The target was a YdhG-like domain-containing protein, with this sequence: MSSTKTGFSDEERAAMQQRAEELRSTKGLKGAARLAKELESCVEAIDALEGTDQQVASALHRIVTEVAPDLAPKTWYGFPSYARGGNVVVFYQPASKFDTRYGTVGFQQDAALDDGPMWATSFAVVDVTDDVERRLRELVAKAAGTA

Its site lay mainly along helices, with contributions from nearby loops and strands. The starting design was a 73-residue minibinder: QSELERLIKRIAARIKEFLPDLEDLEEIVRAFLNAMEETGGNPPEVIERALKSGYFDDKEEVEFVLNIIRLEL

In silico complex, binder last:
Amino acid sequence: MSSTKTGFSDEERAAMQQRAEELRSTKGLKGAARLAKELESCVEAIDALEGTDQQVASALHRIVTEVAPDLAPKTWYGFPSYARGGNVVVFYQPASKFDTRYGTVGFQQDAALDDGPMWATSFAVVDVTDDVERRLRELVAKAAGTA
Amino acid sequence: QSELERLIKRIAARIKEFLPDLEDLEEIVRAFLNAMEETGGNPPEVIERALKSGYFDDKEEVEFVLNIIRLEL
């Protein structure tokens, strides 16, 4: 259903407000001060999660720090996210945010995951096993171009 | 007066709702619509032109505004 003349749905409005608040929180900040604020916001977003969502988001945060340290932590529509030059490369979409049965580790277009004419950009995660951690490390390293 | 001017005012009002400190909104919206027409709507080219305009602090702000414009179209 198109609502272009009636405005945003409640969910769309909440998302836009969240994003606008993120932009306002860093307005005027540059360099190290901006990175510190964005890191603080990312950690706060992770800490606000519970259960499996928090475990996956925490594991992703640690993995990125270890294998792709040039991706800077931030929030993006409230999601823990990791960006290069303001371009999100990988993020965690919590299950609790949309009441889904799994959270999602997602990759944006700057992720170097190209594999011919088709490749995966979104992964459901329901547990952080050793195998899941190994796979995420491989994906993050490849996405960031550090593999 | 025209349908285009009403569209520009509607989009500008929507942007102001979320980014109240951004000035010259009708001029910004008109520039985006012109860029979209000239580039066939190619997002990297539209974003590049918007960054050169001087209205924005960074690319993320440009992307947010472009998203609002696309949702209102």

On the target, Phe8, Met16, Ala20 and Leu23 offered nonpolar surface, surrounded by basic residues including Arg13, Arg19, Arg24, Lys27, Arg34 and Lys74. The binder faced this site with helices 1 and 4.

Each mutant was made from the best design so far, called the parent, and compared with it. All structures and outcomes here were computed, and none was measured in an experiment.

## Mutant 1: E45K+S53A

Under E45K+S53A, interaction with the target was predicted to be favoured. Both positions lay in binder helix 3, and neither made lasting contact with the target before or after, so the contacts did not explain the gain. The double mutant became the parent.

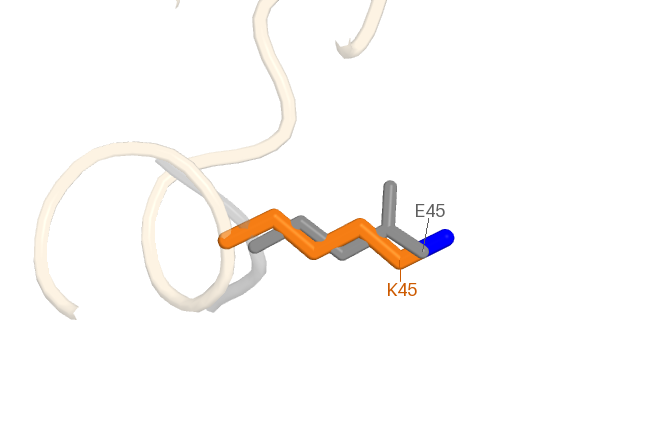
E45K, with the old side chain in gray and the new in orange; target residues, blue in close-ups, were too distant to draw here. Here and below, any dashes link polar atoms that lie close in one sampled model; some don't hold up in repeat predictions, and the text doesn't count them.

## Mutant 2: E17Q+F64M

E17Q+F64M, when placed in the parent, shifted predicted binding very unfavourably. Binder Glu17, in helix 1, had formed a salt bridge with target Arg13, while Phe64, in helix 4, had rested against target Met16, Arg19, Ala20 and Leu23. The mutant could not be placed reliably on the target. Losing the charge, trading a rigid ring for a flexible chain, or both may have been responsible. The parent was kept.

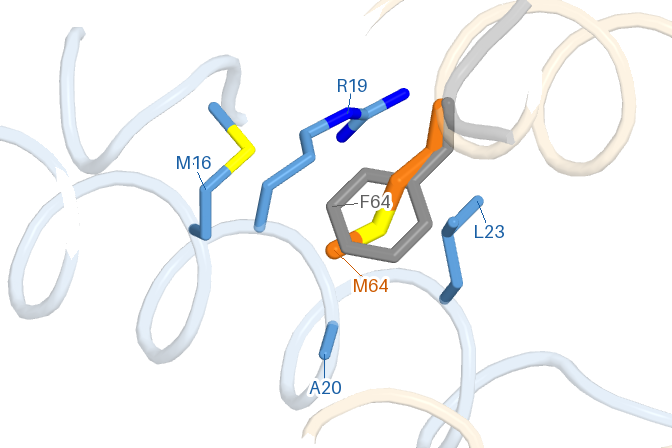
F64M beside target Met16, Arg19, Ala20 and Leu23.

## Mutant 3: E17R+F18N

With E17R+F18N made, binding was expected to be far poorer, and the pair was dropped. Phe18, in binder helix 1, had nestled among target Phe8, Arg13, Met16 and Gln17. No dependable bound arrangement emerged for the mutant. Small, polar asparagine probably could not replace the ring, and the new arginine may have repelled target Arg13.

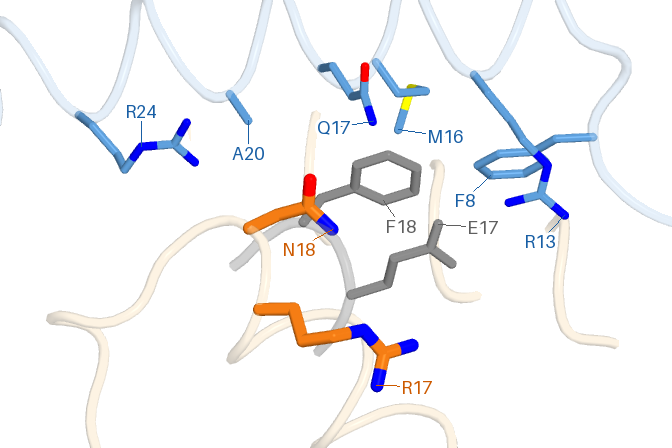
E17R+F18N with target Phe8, Arg13, Met16, Gln17, Ala20 and Arg24.

## Mutant 4: E17T+F64V

The verdict on E17T+F64V was much weaker predicted binding, so the parent stayed. Again the binder's placement was uncertain. Threonine lacked the charge to pair with target Arg13, and short, branched valine may have fallen short of the surface around target Ala20 and Leu23. Both also tend to suit helices poorly, but their effects could not be separated.

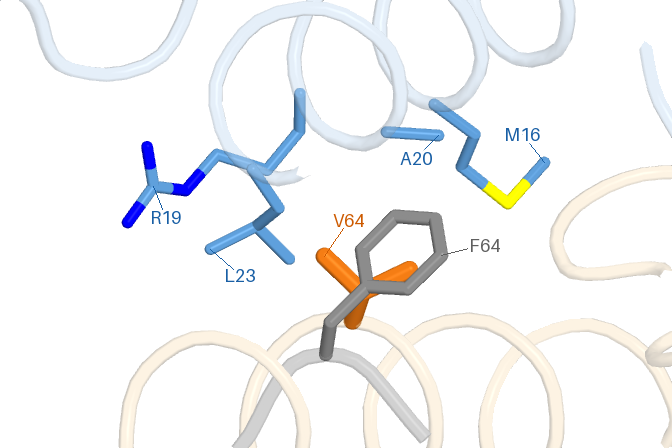
F64V facing target Met16, Arg19, Ala20 and Leu23.

## Mutant 5: E72A

Under E72A, the modelled interaction was favoured. Binder Glu72, near the end of helix 4, had only grazed target Lys5 and Phe8, and alanine kept a faint contact with the latter. Removing a charge beside an aromatic ring may have helped, although such marginal contacts gave little evidence. E72A was carried forward.

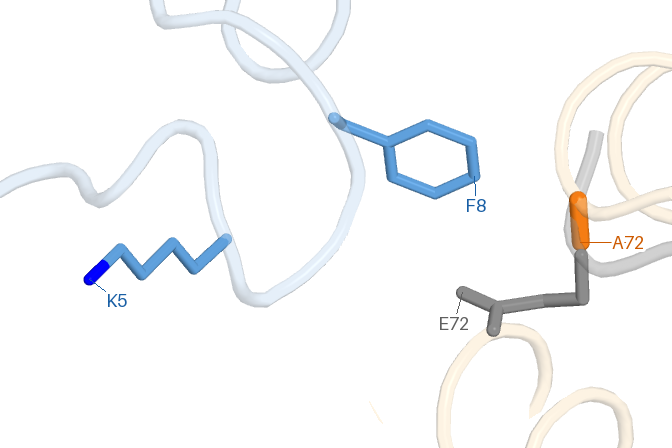
E72A near target Lys5 and Phe8.

## Mutant 6: F18A+A72V

Placing F18A+A72V in the parent moved computed binding sharply for the worse, and neither mutation was kept. The mutant had no trustworthy bound structure. Binder Ala72 had merely brushed target Phe8, whereas binder Phe18 had lain against target Phe8, Arg13, Met16 and Gln17. Loss of the ring was the likelier cause, though it was not tested alone.

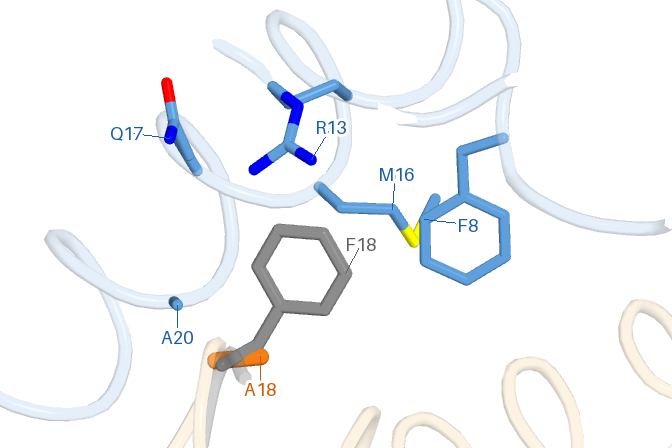
F18A among target Phe8, Arg13, Met16, Gln17 and Ala20.

## Mutant 7: E60Q

Once E60Q was made, binding was predicted to be poorer. Glu60, in binder helix 4, had formed salt bridges with target Arg19, Arg34 and Lys74, despite lying near target Glu38. Glutamine offered only hydrogen bonds to target Arg19 and Lys74, and binder Lys59 lost its hydrogen bond to the backbone of target Gly85. Because glutamine is about the size of glutamate, the result suggested that charge mattered in this basic cluster. The parent kept Glu60.

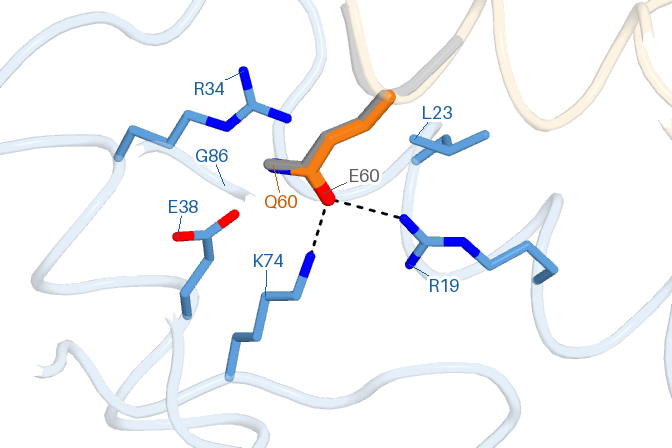
E60Q with target Arg19, Arg34, Glu38 and Lys74 among its neighbours.

## Mutant 8: R14A+D24R

As for R14A+D24R, it was predicted to bind better, and it became the parent. In binder helix 1, Ala14 leaned on target Phe8 just as Arg14 had, while binder loop position 24 had no persistent target contact with either side chain. Binder Arg14 had been near target Arg13 in the starting design, so reduced repulsion was conceivable. That proximity was not evident in the immediate parent, however, and neither mutation could be credited alone.

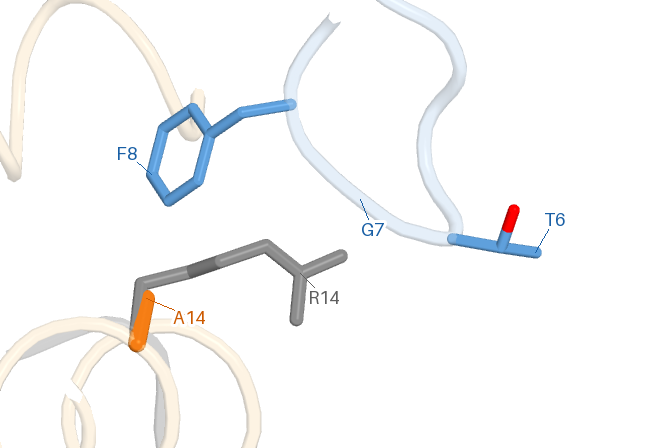
R14A next to target Thr6, Gly7 and Phe8.

## Mutant 9: A31H+F64L

Under A31H+F64L, the computed interaction was more favourable, and both mutations were carried forward. Position 31, in binder helix 2, stayed out of the interface. Binder Leu64 retained the packing against target Arg19, Ala20 and Leu23, but not Met16. Elsewhere, binder Phe18 regained a backbone hydrogen bond to target Arg24 seen in the starting design, and binder Leu71 added contact with target Glu12. The smaller leucine may have let the helices settle better, though its effect was not isolated.

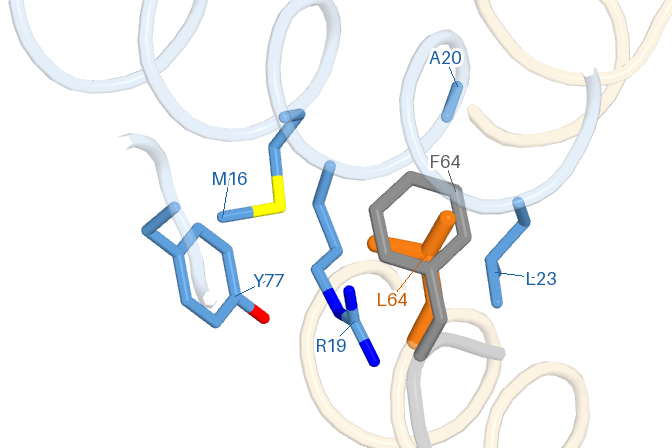
F64L with target Met16, Arg19, Ala20, Leu23 and Tyr77.

## Mutant 10: E60Q+L71M

E60Q+L71M left predicted binding about where it was and did not replace the parent. Binder Gln60 again exchanged salt bridges for hydrogen bonds to target Arg19 and Lys74, this time also pressing against target Lys74 and Gly86. In binder helix 4, Met71 covered target Phe8, Glu12 and Met16, as leucine had. Since E60Q alone had been unfavourable, either methionine or the updated parent may have offset its cost.

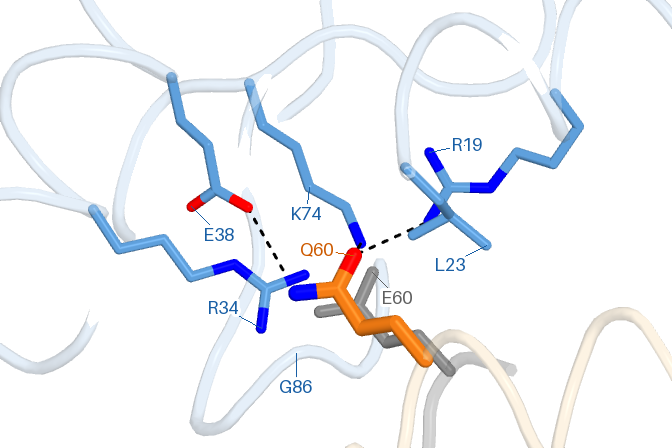
E60Q amid target Arg19, Leu23, Arg34, Glu38, Lys74 and Gly86.

## Mutant 11: P43S

With P43S made, binding was expected to be comparable. Neither proline nor serine at this position in binder helix 3 engaged the target consistently, which fitted the neutral result. The parent was unchanged.

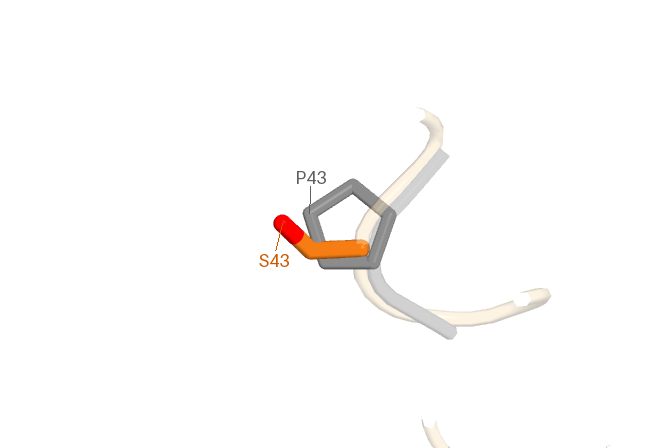
P43S, with no target residue near enough to show.

## Mutant 12: D21E

The upshot of D21E was about the same predicted binding. Asp21, in a binder loop, had scarcely reached target Lys27, while the longer glutamate formed a salt bridge with target Arg24. Salt bridges often repay little more than the cost of displacing water and ordering side chains, which may have applied here. The mutation was not adopted.

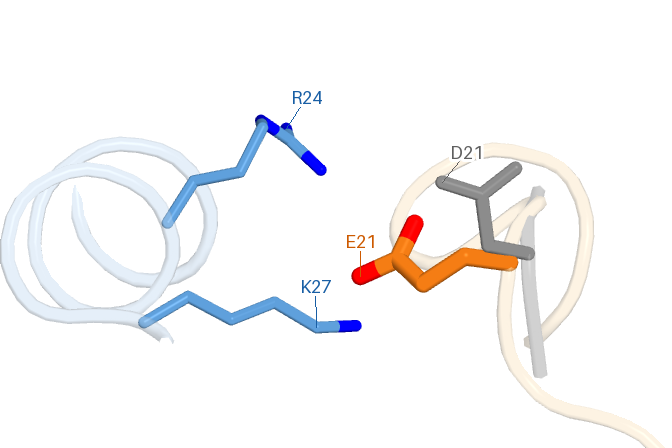
D21E with target Arg24 and Lys27.

## Mutant 13: I15V+V46S

Under I15V+V46S, interaction was predicted to be disfavoured, and the parent stood. These positions, in binder helices 1 and 3, lacked stable target contacts in both designs, so the interface offered no explanation. Smaller or more polar side chains may have loosened the binder's own packing.

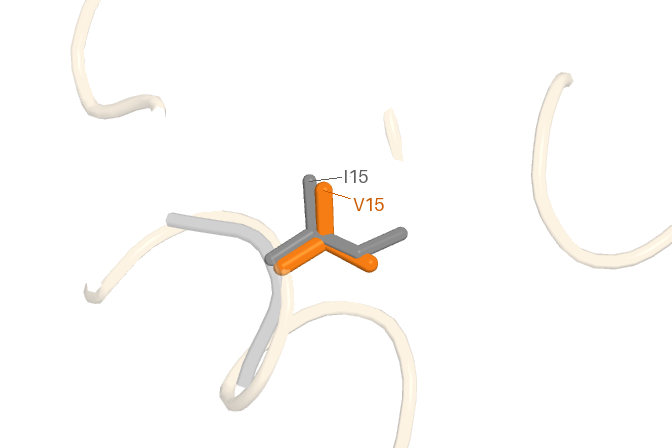
I15V, with no target residue within drawing range.

## Mutant 14: D21E+L64E

D21E+L64E, introduced into the parent, lowered modelled binding greatly and was discarded. Binder Glu21 again paired with target Arg24. Binder Glu64 still touched target Arg19 and Leu23 but lost Ala20, and binder Leu71 lost target Glu12. New contacts, from binder Leu19 to target Ala20 and binder Glu61 to target Lys27, did not compensate. Since D21E alone had been neutral, the result pointed to L64E, probably because it put a charge on a largely nonpolar patch.

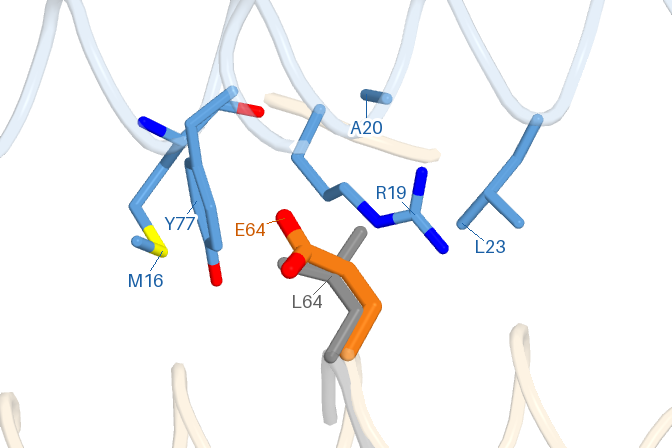
L64E opposite target Met16, Arg19, Ala20, Leu23 and Tyr77.

## Mutant 15: D58P+K59M

Once D58P+K59M was made, binding was expected to be much poorer. Binder Asp58, in the loop before helix 4, had formed a salt bridge with target Arg34, and binder Lys59 had hydrogen-bonded to target Asn87 and the Gly85 backbone. Neither replacement held on to the target. Binder Asp21 gained a salt bridge with target Lys27 and binder Leu64 reached target Met16, but the lost polar links, or strain from proline, apparently mattered more. The parent was retained.

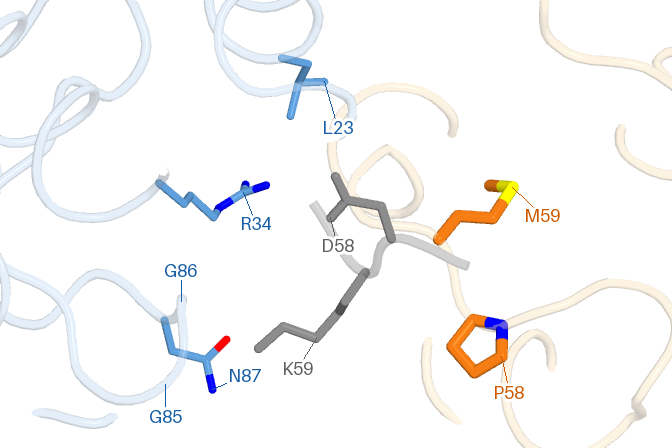
D58P+K59M near target Leu23, Arg34, Gly85, Gly86 and Asn87.

## Mutant 16: K59M+L64Y

For K59M+L64Y, the prediction was far worse binding, and the pair was set aside. Binder Met59 only skimmed target Gly85, Gly86 and Asn87, without lysine's hydrogen bonds. Binder Tyr64 kept leucine's contacts and added packing and a hydrogen bond to the backbone at target Met16, while binder Ile68 lost that residue. Binder Glu61 gained a salt bridge with target Lys27. The missing lysine bonds, crowding by tyrosine, or both could have outweighed these additions.

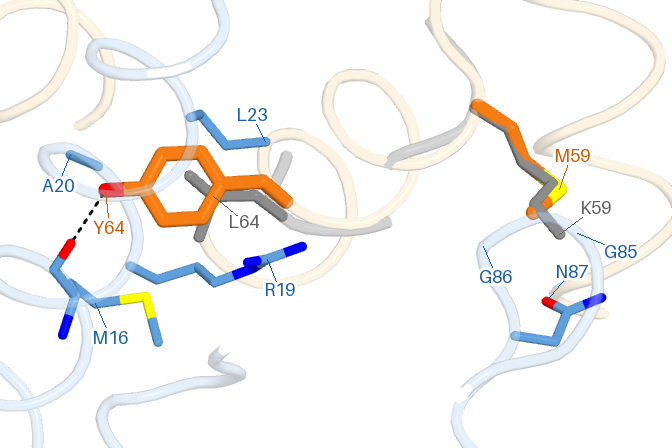
K59M+L64Y with target Met16, Arg19, Ala20, Leu23 and Gly85 to Asn87.

## Mutant 17: I68Y

Under I68Y, the computed interaction was strongly disfavoured. Ile68, in binder helix 4, had sat against target Met16. Tyrosine kept that contact and hydrogen-bonded to the same residue's backbone. Meanwhile binder Glu61 paired with target Lys27 and binder Leu71 lost target Glu12, suggesting that the bulky ring displaced the helix. The parent kept Ile68.

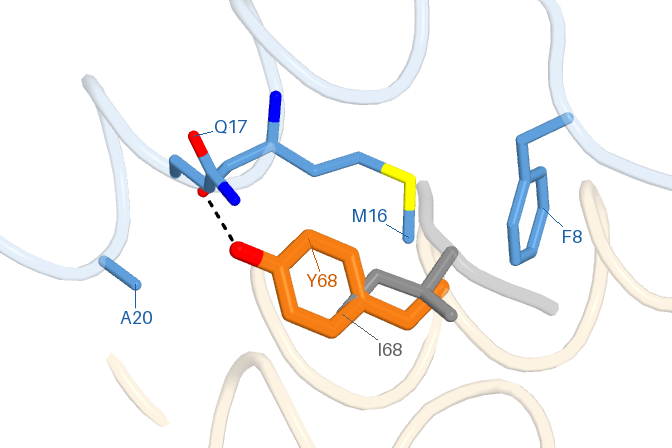
I68Y beside target Phe8, Met16, Gln17 and Ala20.

## Mutant 18: E61K+L71N

Adding E61K+L71N to the parent shifted predicted binding steeply downward, and neither was retained. Position 61, in binder helix 4, barely met target Leu23 with either side chain. Binder Asn71 kept target Phe8 but lost leucine's contacts with target Glu12 and Met16. Reduced nonpolar coverage was a plausible cause, although a charge reversal facing this basic site could also have contributed.

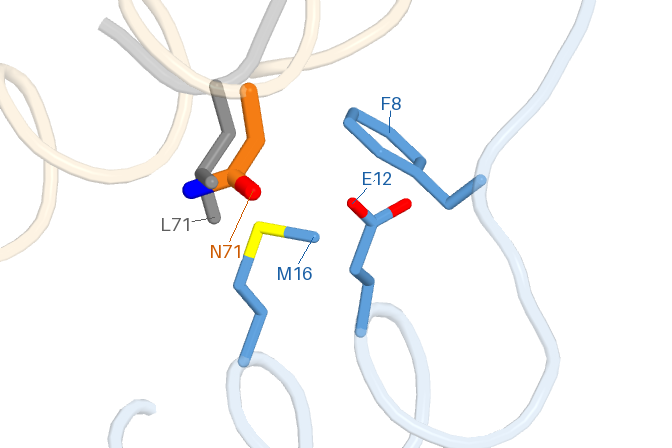
L71N with target Phe8, Glu12 and Met16.

## Mutant 19: L64S+L71H

With L64S+L71H made, binding was predicted to be far poorer, and the parent remained. Binder Ser64 lost target Ala20 and only brushed target Arg19 and Leu23. Binder His71 still met target Phe8, Glu12 and Met16, but with a more polar side chain. Either mutation could have weakened the hydrophobic face of helix 4.

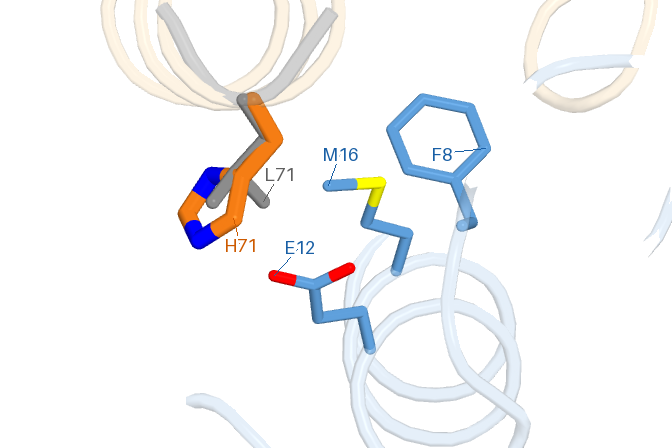
L71H against target Phe8, Glu12 and Met16.

## What the target wanted

The best design was mutant 9, which carried R14A+D24R+A31H+E45K+S53A+F64L+E72A and was predicted to bind far better than the start. Its sequence was: QSELERLIKRIAAAIKEFLPDLERLEEIVRHFLNAMEETGGNPPKVIERALKAGYFDDKEEVELVLNIIRLAL

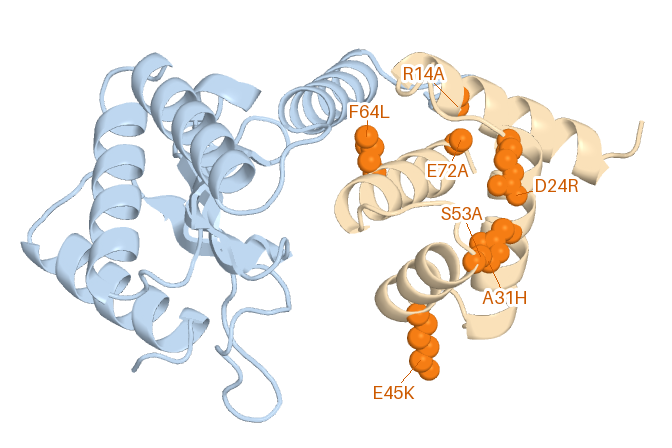
The final complex, with the target in pale blue, the binder in pale orange and side chains that differ from the start as orange spheres.

The interface was modelled with confidence, and the predictions favoured a nonpolar centre. Binder Phe18 set an aromatic ring among target Phe8, Arg13, Met16 and Gln17, with small Ala14 sufficient beside it. On binder helix 4, Leu64 covered target Arg19, Ala20 and Leu23, Ile68 met target Met16, and Leu71 lay against target Phe8, Glu12 and Met16. Medium-sized hydrophobic side chains suited this face, and methionine appeared tolerable at binder position 71.

Around that centre, the favoured designs answered the target's positive charges with acids: binder Glu17 for target Arg13, binder Asp58 for target Arg34, and binder Glu60 for target Arg19, Arg34 and Lys74. Binder Lys59 donated hydrogen bonds to target Gly85 and Asn87, and binder Asn67 hydrogen-bonded to target Tyr77.

The predictions argued most directly against glutamate at binder position 64 and tyrosine at 68, and less strongly against neutralising Glu60. Evidence from paired mutations also discouraged removing the binder's Phe18 ring, replacing Glu17, Asp58 or Lys59, and putting polar side chains at 64 or 71. An extra hydrogen bond or salt bridge did not by itself ensure better predicted binding; the favoured designs kept their polar links together with a close nonpolar fit.